# Recognition of FliS by a helical minibinder

The target is FliS from Carnobacteriaceae, a chaperone involved in flagellin export.

Target sequence: MGYSSGAKQYKKNQIETASPKQLVILLYEGAIKFIRLGELAVEKKEYDKVNTNLIKAQDIVAELMVSLNHQDGGNAIASELENLYSFILNQLIQANLHKDKEKMSEARGLMTELLEAWTSI

Starting binder, 67 residues: MRSEEQVEALGKYFLPDDEALERLLYFYVERIPADDEDDDDDDEREEERRERIEAADRWVERRRAAQ

The two are predicted to dock like this:
Amino acid sequence: MGYSSGAKQYKKNQIETASPKQLVILLYEGAIKFIRLGELAVEKKEYDKVNTNLIKAQDIVAELMVSLNHQDGGNAIASELENLYSFILNQLIQANLHKDKEKMSEARGLMTELLEAWTSI
Amino acid sequence: MRSEEQVEALGKYFLPDDEALERLLYFYVERIPADDEDDDDDDEREEERRERIEAADRWVERRRAAQ
Repeated sequence: MGYSSGAKQYKKNQIETASPKQLVILLYEGAIKFIRLGELAVEKKEYDKVNTNLIKAQDIVAELMVSLNHQDGGNAIASELENLYSFILNQLIQANLHKDKEKMSEARGLMTELLEAWTSI
Repeated sequence: MRSEEQVEALGKYFLPDDEALERLLYFYVERIPADDEDDDDDDEREEERRERIEAADRWVERRRAAQ
């Protein structure tokens, strides 16, 4: 059956052809997806799924944060983005701890604003 | 809304360097599964992970060669 193969082939092509910007965009989209899935899981009171999805989102944000470029004239600006990632990461941790859907939505909104900025470049 | 200068600066200074890009790529292929991965058995899941890693290896090889 080829249906699963088609999706897998599309995914591999995305990887092989990803530009630096596209890779960052893919990570943002992943994080946003996991946060949204966490929000839905709260609505269904499936708190194990909230944990699973919010931890995945946290992992992505943490990896983006450690990957920031602090070289040359970017130090002040990279520090601002690092602070924003740190804020989002803490929001996700607290949202998961308290199963707070509104705080998840706020974190997702911040990630969406950043994603829109990346796609504007 | 950020100014146009702030948006341009985001792109110039927040885009990962080559070392970070390679690290992010492998993080993505190892940790962020395809949309339909939960439908697969364990053998298919492992083969798919290996194929994604091989695709990442090819991406890295091509990028290093283009430098």

The site is largely helical. The target offers nonpolar surfaces around Leu23, Leu27, Ile77 and Trp118, along with charged residues such as Lys8, Glu16 and Glu63.

All binding effects described here are estimated from computed structures, and none has been tested by experiment. Each variant is built on and compared with the incumbent, the best design so far.

## 1. R23V, L24Q and A55R

With R23V, L24Q and A55R, predicted affinity decreases sharply. In the incumbent's second helix, Arg23 pairs with target Glu63 and Leu24 rests against target Leu27; in its third, Ala55 meets target Ile15. A polar glutamine or bulky arginine may disturb this packing, but the variant cannot be placed reliably.

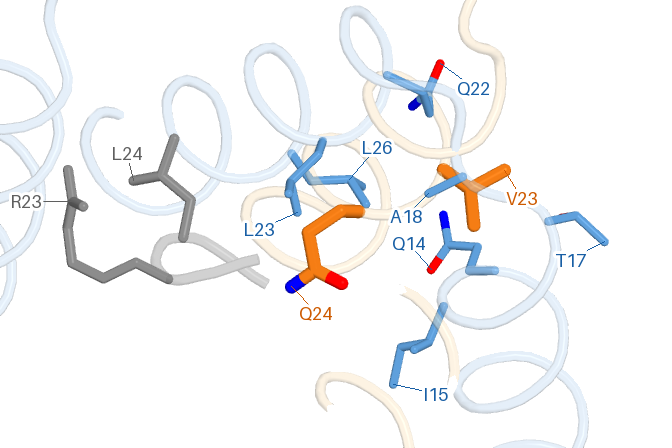
L24Q and R23V, overlaid on the incumbent's pose near target Ile15, Leu23 and Leu26, with old side chains gray, new ones orange and target residues blue. Only one of the repeated predictions is pictured each time, with dashes for its possible hydrogen bonds; the text follows the consensus of the predictions, so the two can differ.

## 2. F14R, L15Y and R23L

F14R, L15Y and R23L leave predicted affinity about unchanged and are not kept. Binder position 14 gives up target Leu81 and Trp118, and position 23 loses its polar contacts. The binder's Tyr15 retains the leucine's partners, adding target Val24 and a backbone hydrogen bond to Asn69. Gains may offset losses.

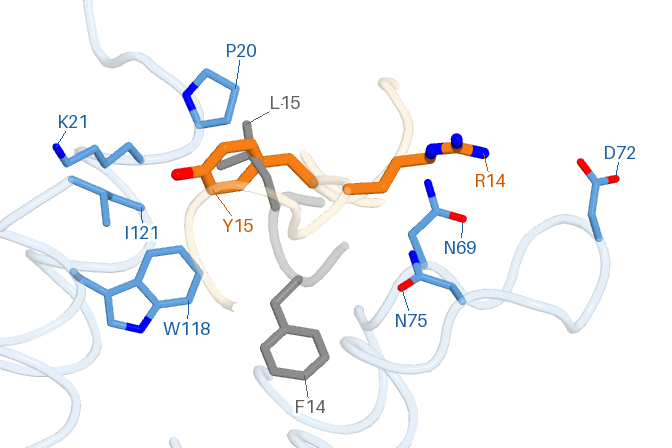
L15Y and F14R beside target Pro20, Asn69 and Trp118.

## 3. D17S and Y28F

The D17S and Y28F variant comes out behind in the prediction. Binder Asp17 only grazes the target, whereas Tyr28 lies against target Lys11, Leu23, Leu26 and Leu27. The tyrosine hydroxyl or the loop aspartate may matter; the new pose is too uncertain to say.

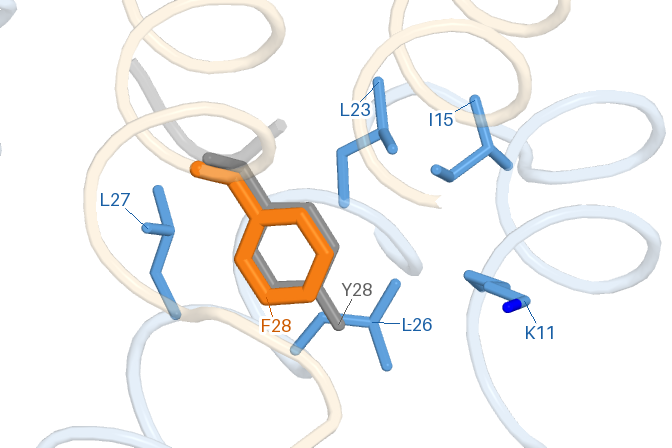
Y28F among target Lys11, Leu23, Leu26 and Leu27.

## 4. Y13F and F14D

Predicted binding is much the same with Y13F and F14D, so the incumbent stays. The binder's Asp14 makes no lasting contact, but its Phe13 reaches target Leu81, formerly a partner of binder Phe14. One ring may be partly standing in for the other.

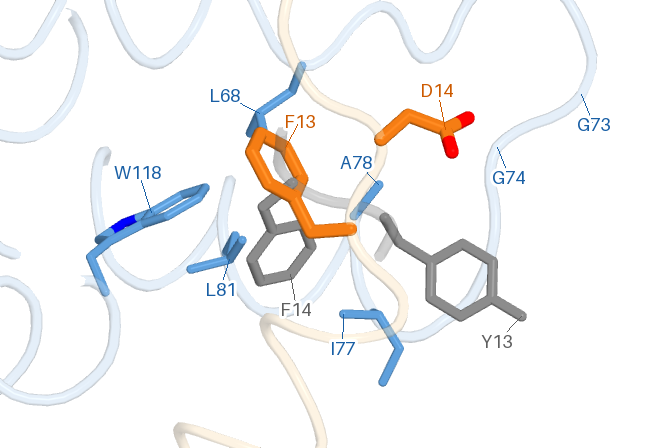
Y13F and F14D near target Ile77, Leu81 and Trp118.

## 5. F27H and Y28W

F27H and Y28W give weaker predicted binding. The incumbent's adjacent rings share target Leu27, with binder Phe27 also covering target Asp59, Ile60 and Glu63. Histidine is more polar and tryptophan larger, so either could fit poorly, although no dependable pose confirms this.

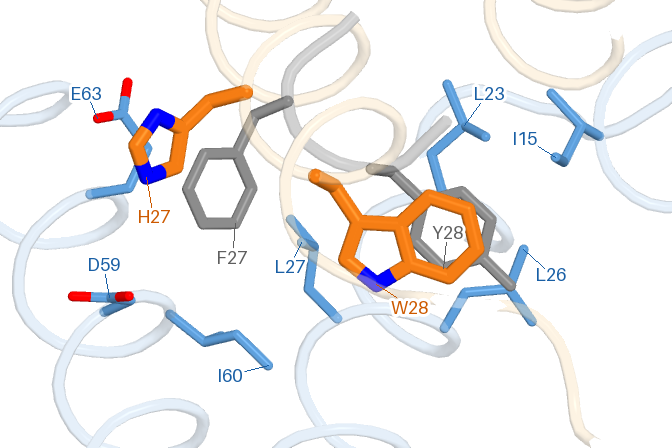
Y28W and F27H with target Leu27, Ile60 and Glu63.

## 6. G11A and R23F

Predicted affinity is lower with G11A and R23F. Phenylalanine cannot reproduce the arginine's salt bridge to target Glu63 or hydrogen bond to Ser67, yet variant 2 loses both without net cost. Crowding by the ring, or by the new methyl near target Trp118, is possible, but the geometry is unresolved.

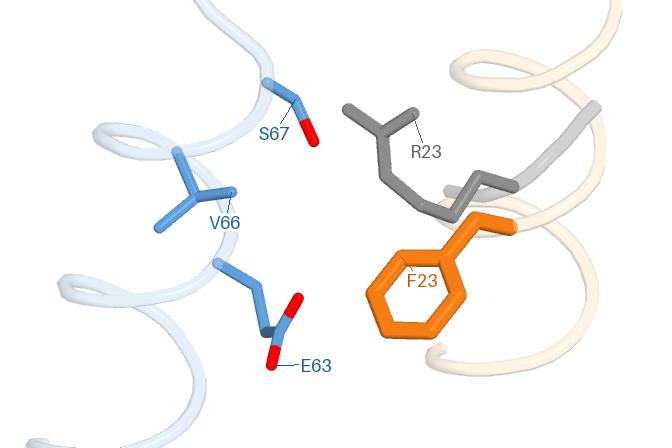
R23F beside target Glu63, Val66 and Ser67.

## 7. D17A and A20R

Combining D17A and A20R decreases predicted affinity. Both original residues are peripheral: binder Asp17 brushes target Asn69 and Gln71, and binder Ala20 brushes target Ser67. These faint contacts do not explain the decline, and the variant's placement is uncertain.

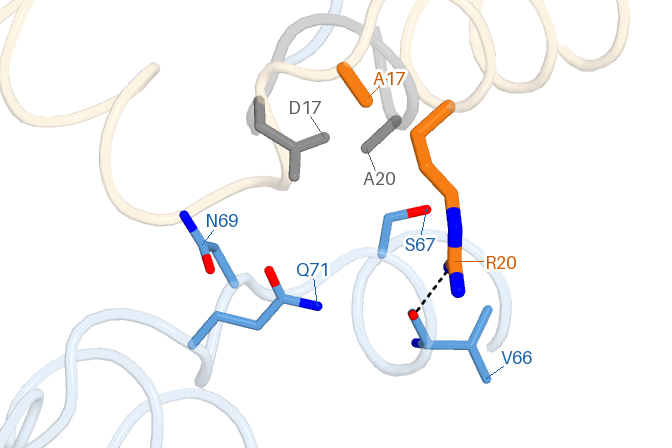
A20R and D17A near target Ser67, Asn69 and Gln71.

## 8. Y13L, L21M and L25Y

Y13L, L21M and L25Y together come out behind in the prediction. The incumbent's Tyr13 meets target Gly74 and Ile77, its Leu21 meets target Pro20, and its Leu25 meets target Leu23. Reshaping these side chains may spoil the fit, but there is no trustworthy pose to inspect.

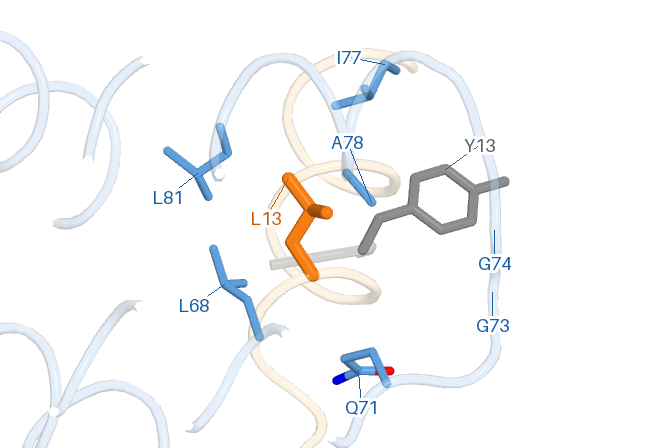
Y13L near target Gly74, Ile77 and Leu81.

## 9. F14A and L25I

With F14A and L25I, predicted affinity increases greatly, and this variant becomes the incumbent. Binder Ala14 keeps target Trp118 while releasing Leu81, and binder Ile25 adds target Ile15 to Leu23. The binder's Arg31 gains a salt bridge to target Asp59 as its Arg23 loses its polar contacts. The smaller alanine and differently branched isoleucine may let the helices seat better, though their contributions cannot be separated.

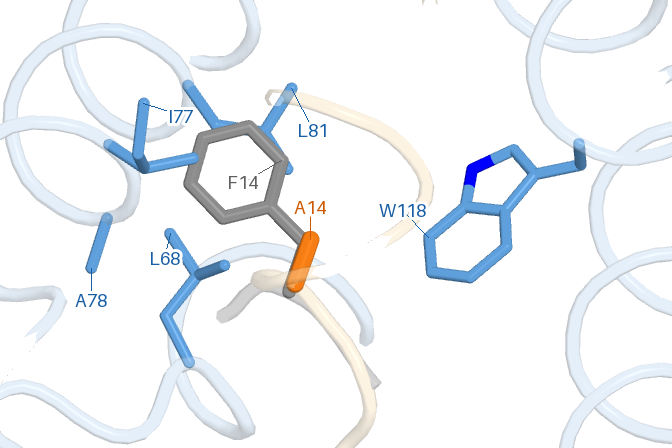
F14A beside target Ile77, Leu81 and Trp118.

## 10. R2I and F27V

R2I and F27V come out about level in the prediction and are set aside. Where binder Arg2 scarcely reaches target Leu114, isoleucine engages Leu84, Glu113 and Leu114. Binder Val27, however, keeps only target Glu63 of the ring's partners. Better terminal packing plausibly balances poorer central packing.

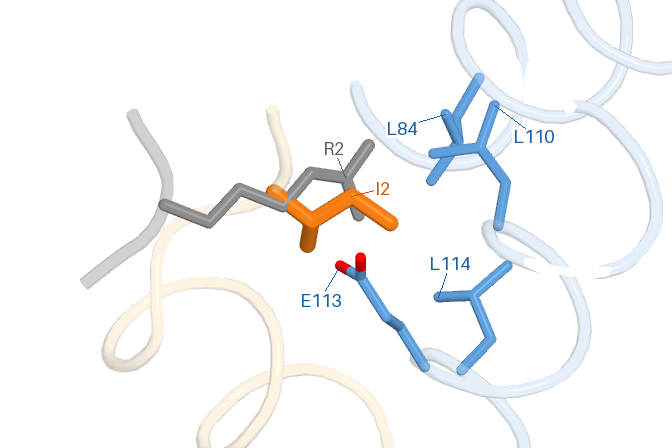
R2I near target Leu84, Glu113 and Leu114, with the earlier binder overlaid on the new pose.

## 11. Y28R, E48R and R62P

Predicted binding is far weaker with Y28R, E48R and R62P. No reliable pose emerges, but chemistry suggests several causes. Binder position 28 brings charge to target Ile15, Leu26 and Leu27, while position 48 turns positive near target Lys8. Proline forfeits the salt bridge to target Glu16 and may distort the third helix.

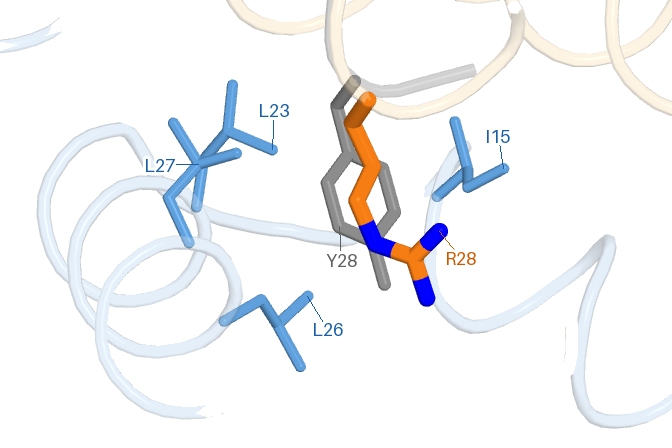
Y28R among target Ile15, Leu23, Leu26 and Leu27.

## 12. R2L

R2L alone increases predicted affinity and is carried forward. Unlike the arginine, binder Leu2 settles against target Leu84 and Leu114, and binder Met1 gains target Leu84, Leu110 and Glu113. A nonpolar side chain appears to anchor the terminus on this leucine-rich patch, consistent with variant 10.

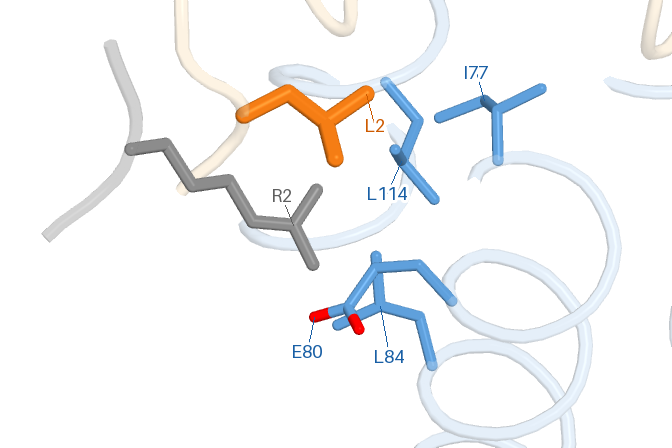
R2L near target Leu84 and Leu114, with the earlier binder overlaid on the new pose.

## 13. V7L, A9L and D57E

Predicted affinity decreases with V7L, A9L and D57E. Binder Leu7 adds target Ile121, binder Leu9 keeps target Ile77, and position 57 stays out of contact. Despite further gains elsewhere, binder Leu2 loses target Leu114, suggesting that a bulkier first helix unsettles the terminus.

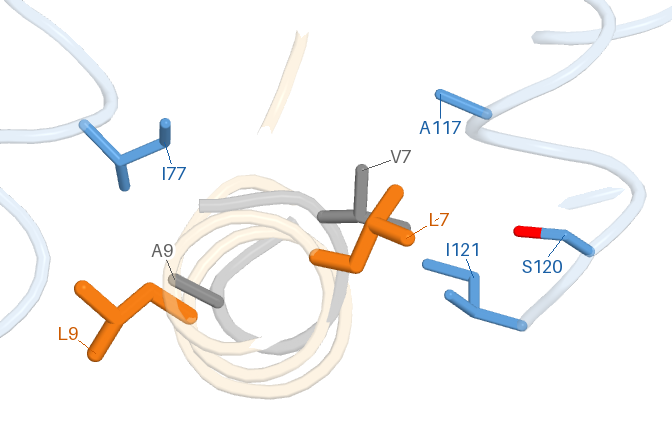
V7L and A9L beside target Ile77, Ala117 and Ile121.

## 14. A34L, D40L and E48L

The A34L, D40L and E48L variant comes out ahead in the prediction and becomes the incumbent. Both acids surrender salt bridges to target Lys8. In the binder, Leu40 now leans on that lysine, Leu48 has no stable partner, and Leu34 skims target Lys11 and Lys33. Exposed salt bridges often contribute little, but the contacts do not clearly explain the gain.

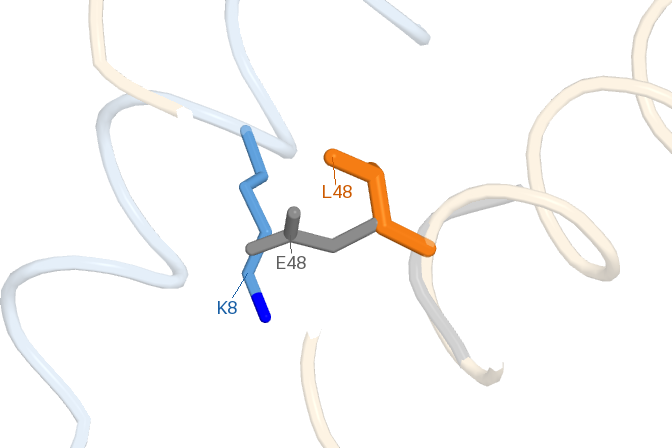
E48L near target Lys8.

## 15. Y28L and L40W

Y28L and L40W weaken predicted binding. Binder Leu28 holds target Leu26 and Leu27 but loses Ile15 and Leu23, while binder Trp40 still meets target Lys8. Reduced nonpolar coverage is a likely cause, perhaps compounded by binder Arg58 approaching the like-charged target Lys12.

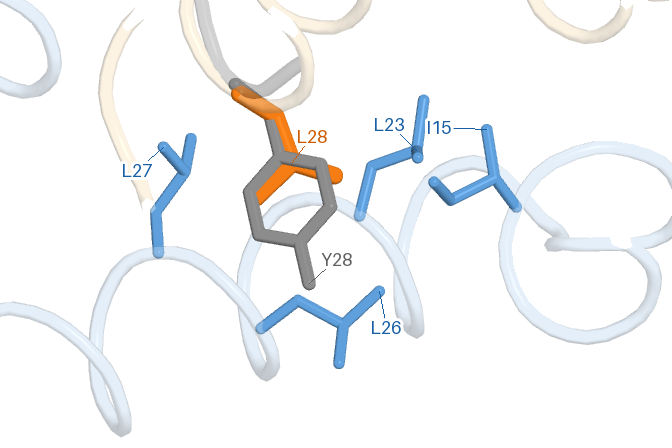
Y28L with target Ile15, Leu23, Leu26 and Leu27.

## 16. Y13S, R23V and L40E

With Y13S, R23V and L40E, predicted affinity is lower. Binder position 13 trades packing against target Gly73 and Gly74 for a backbone hydrogen bond to Asn75. Binder Glu40 fails to engage target Lys8, and position 23 remains marginal. The lost packing may outweigh the new bond.

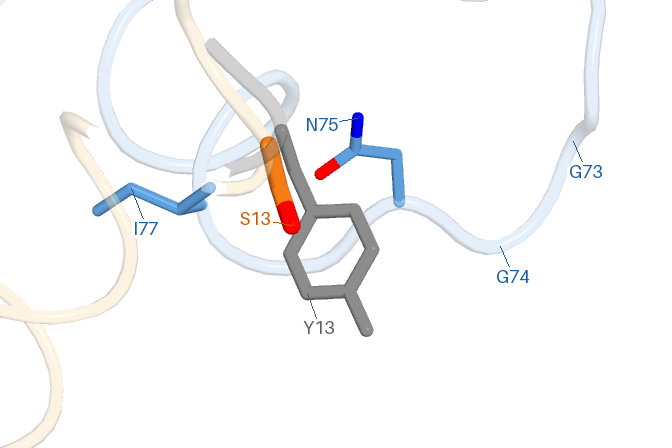
Y13S beside target Gly73, Gly74 and Asn75.

## 17. V7L, D17K and D35Y

V7L, D17K and D35Y come out far behind in the prediction. Binder Lys17 gains a salt bridge to target Asp72, while binder Tyr35 replaces the bridge to target Lys33 with packing. Binder Leu7 again reaches target Ile121, and the terminus again sheds a contact, here between binder Met1 and target Leu110. Either loss could contribute.

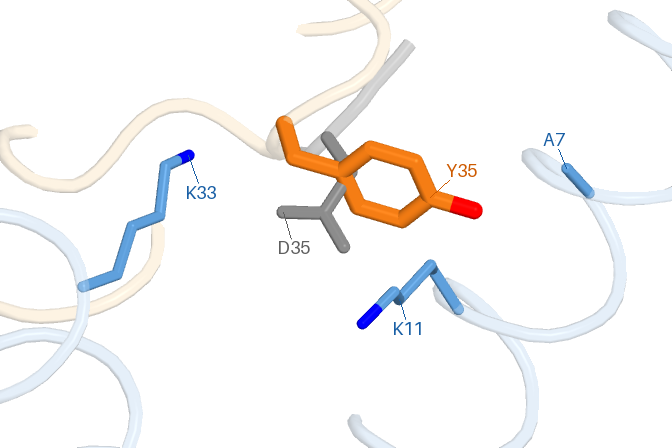
D35Y near target Ala7, Lys11 and Lys33.

## What this target wants from a binder

The best design is variant 14, which carries R2L, F14A, L25I, A34L, D40L and E48L and has far higher predicted affinity than the start.

Final sequence: MLSEEQVEALGKYALPDDEALERLIYFYVERIPLDDEDDLDDDEREELRRERIEAADRWVERRRAAQ

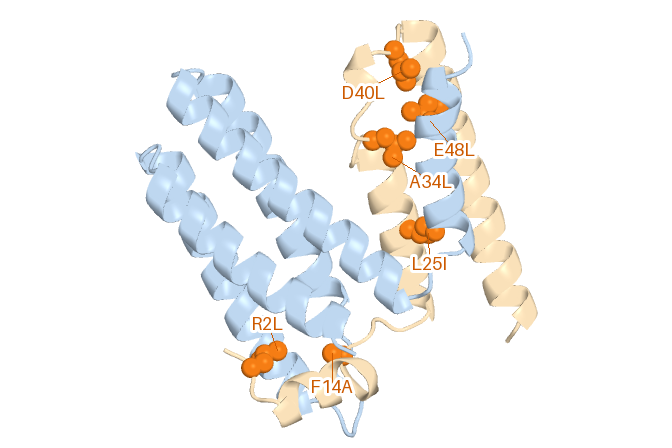
The final complex, with the target pale blue, the binder pale orange and side chains that differ from the start as orange spheres.

The predictions favor a broad nonpolar interface. At its center, binder Leu24, Ile25, Phe27 and Tyr28 cover the surface formed by target Ile15, Leu23, Leu26, Leu27 and Ile60. Binder Leu10, a small Ala14 and Leu15 meet target Trp118, while the binder's aromatic Tyr13 lies over the target's glycine loop. The clearest single preference is leucine over arginine at binder position 2, facing target Leu84 and Leu114.

Complementary charges surround this packing: binder Arg31, Asp35 and Glu51 pair with target Asp59, Lys33 and Lys12, respectively, and binder Arg58 and Arg62 with target Glu16. Salt bridges to target Lys8 and Glu63 appear dispensable.

The predictions disfavor every variant that replaces binder Tyr28 or enlarges Val7, as well as those that make position 24 polar or remove the acid at 35. Because those edits all come with others, each caution remains an inference.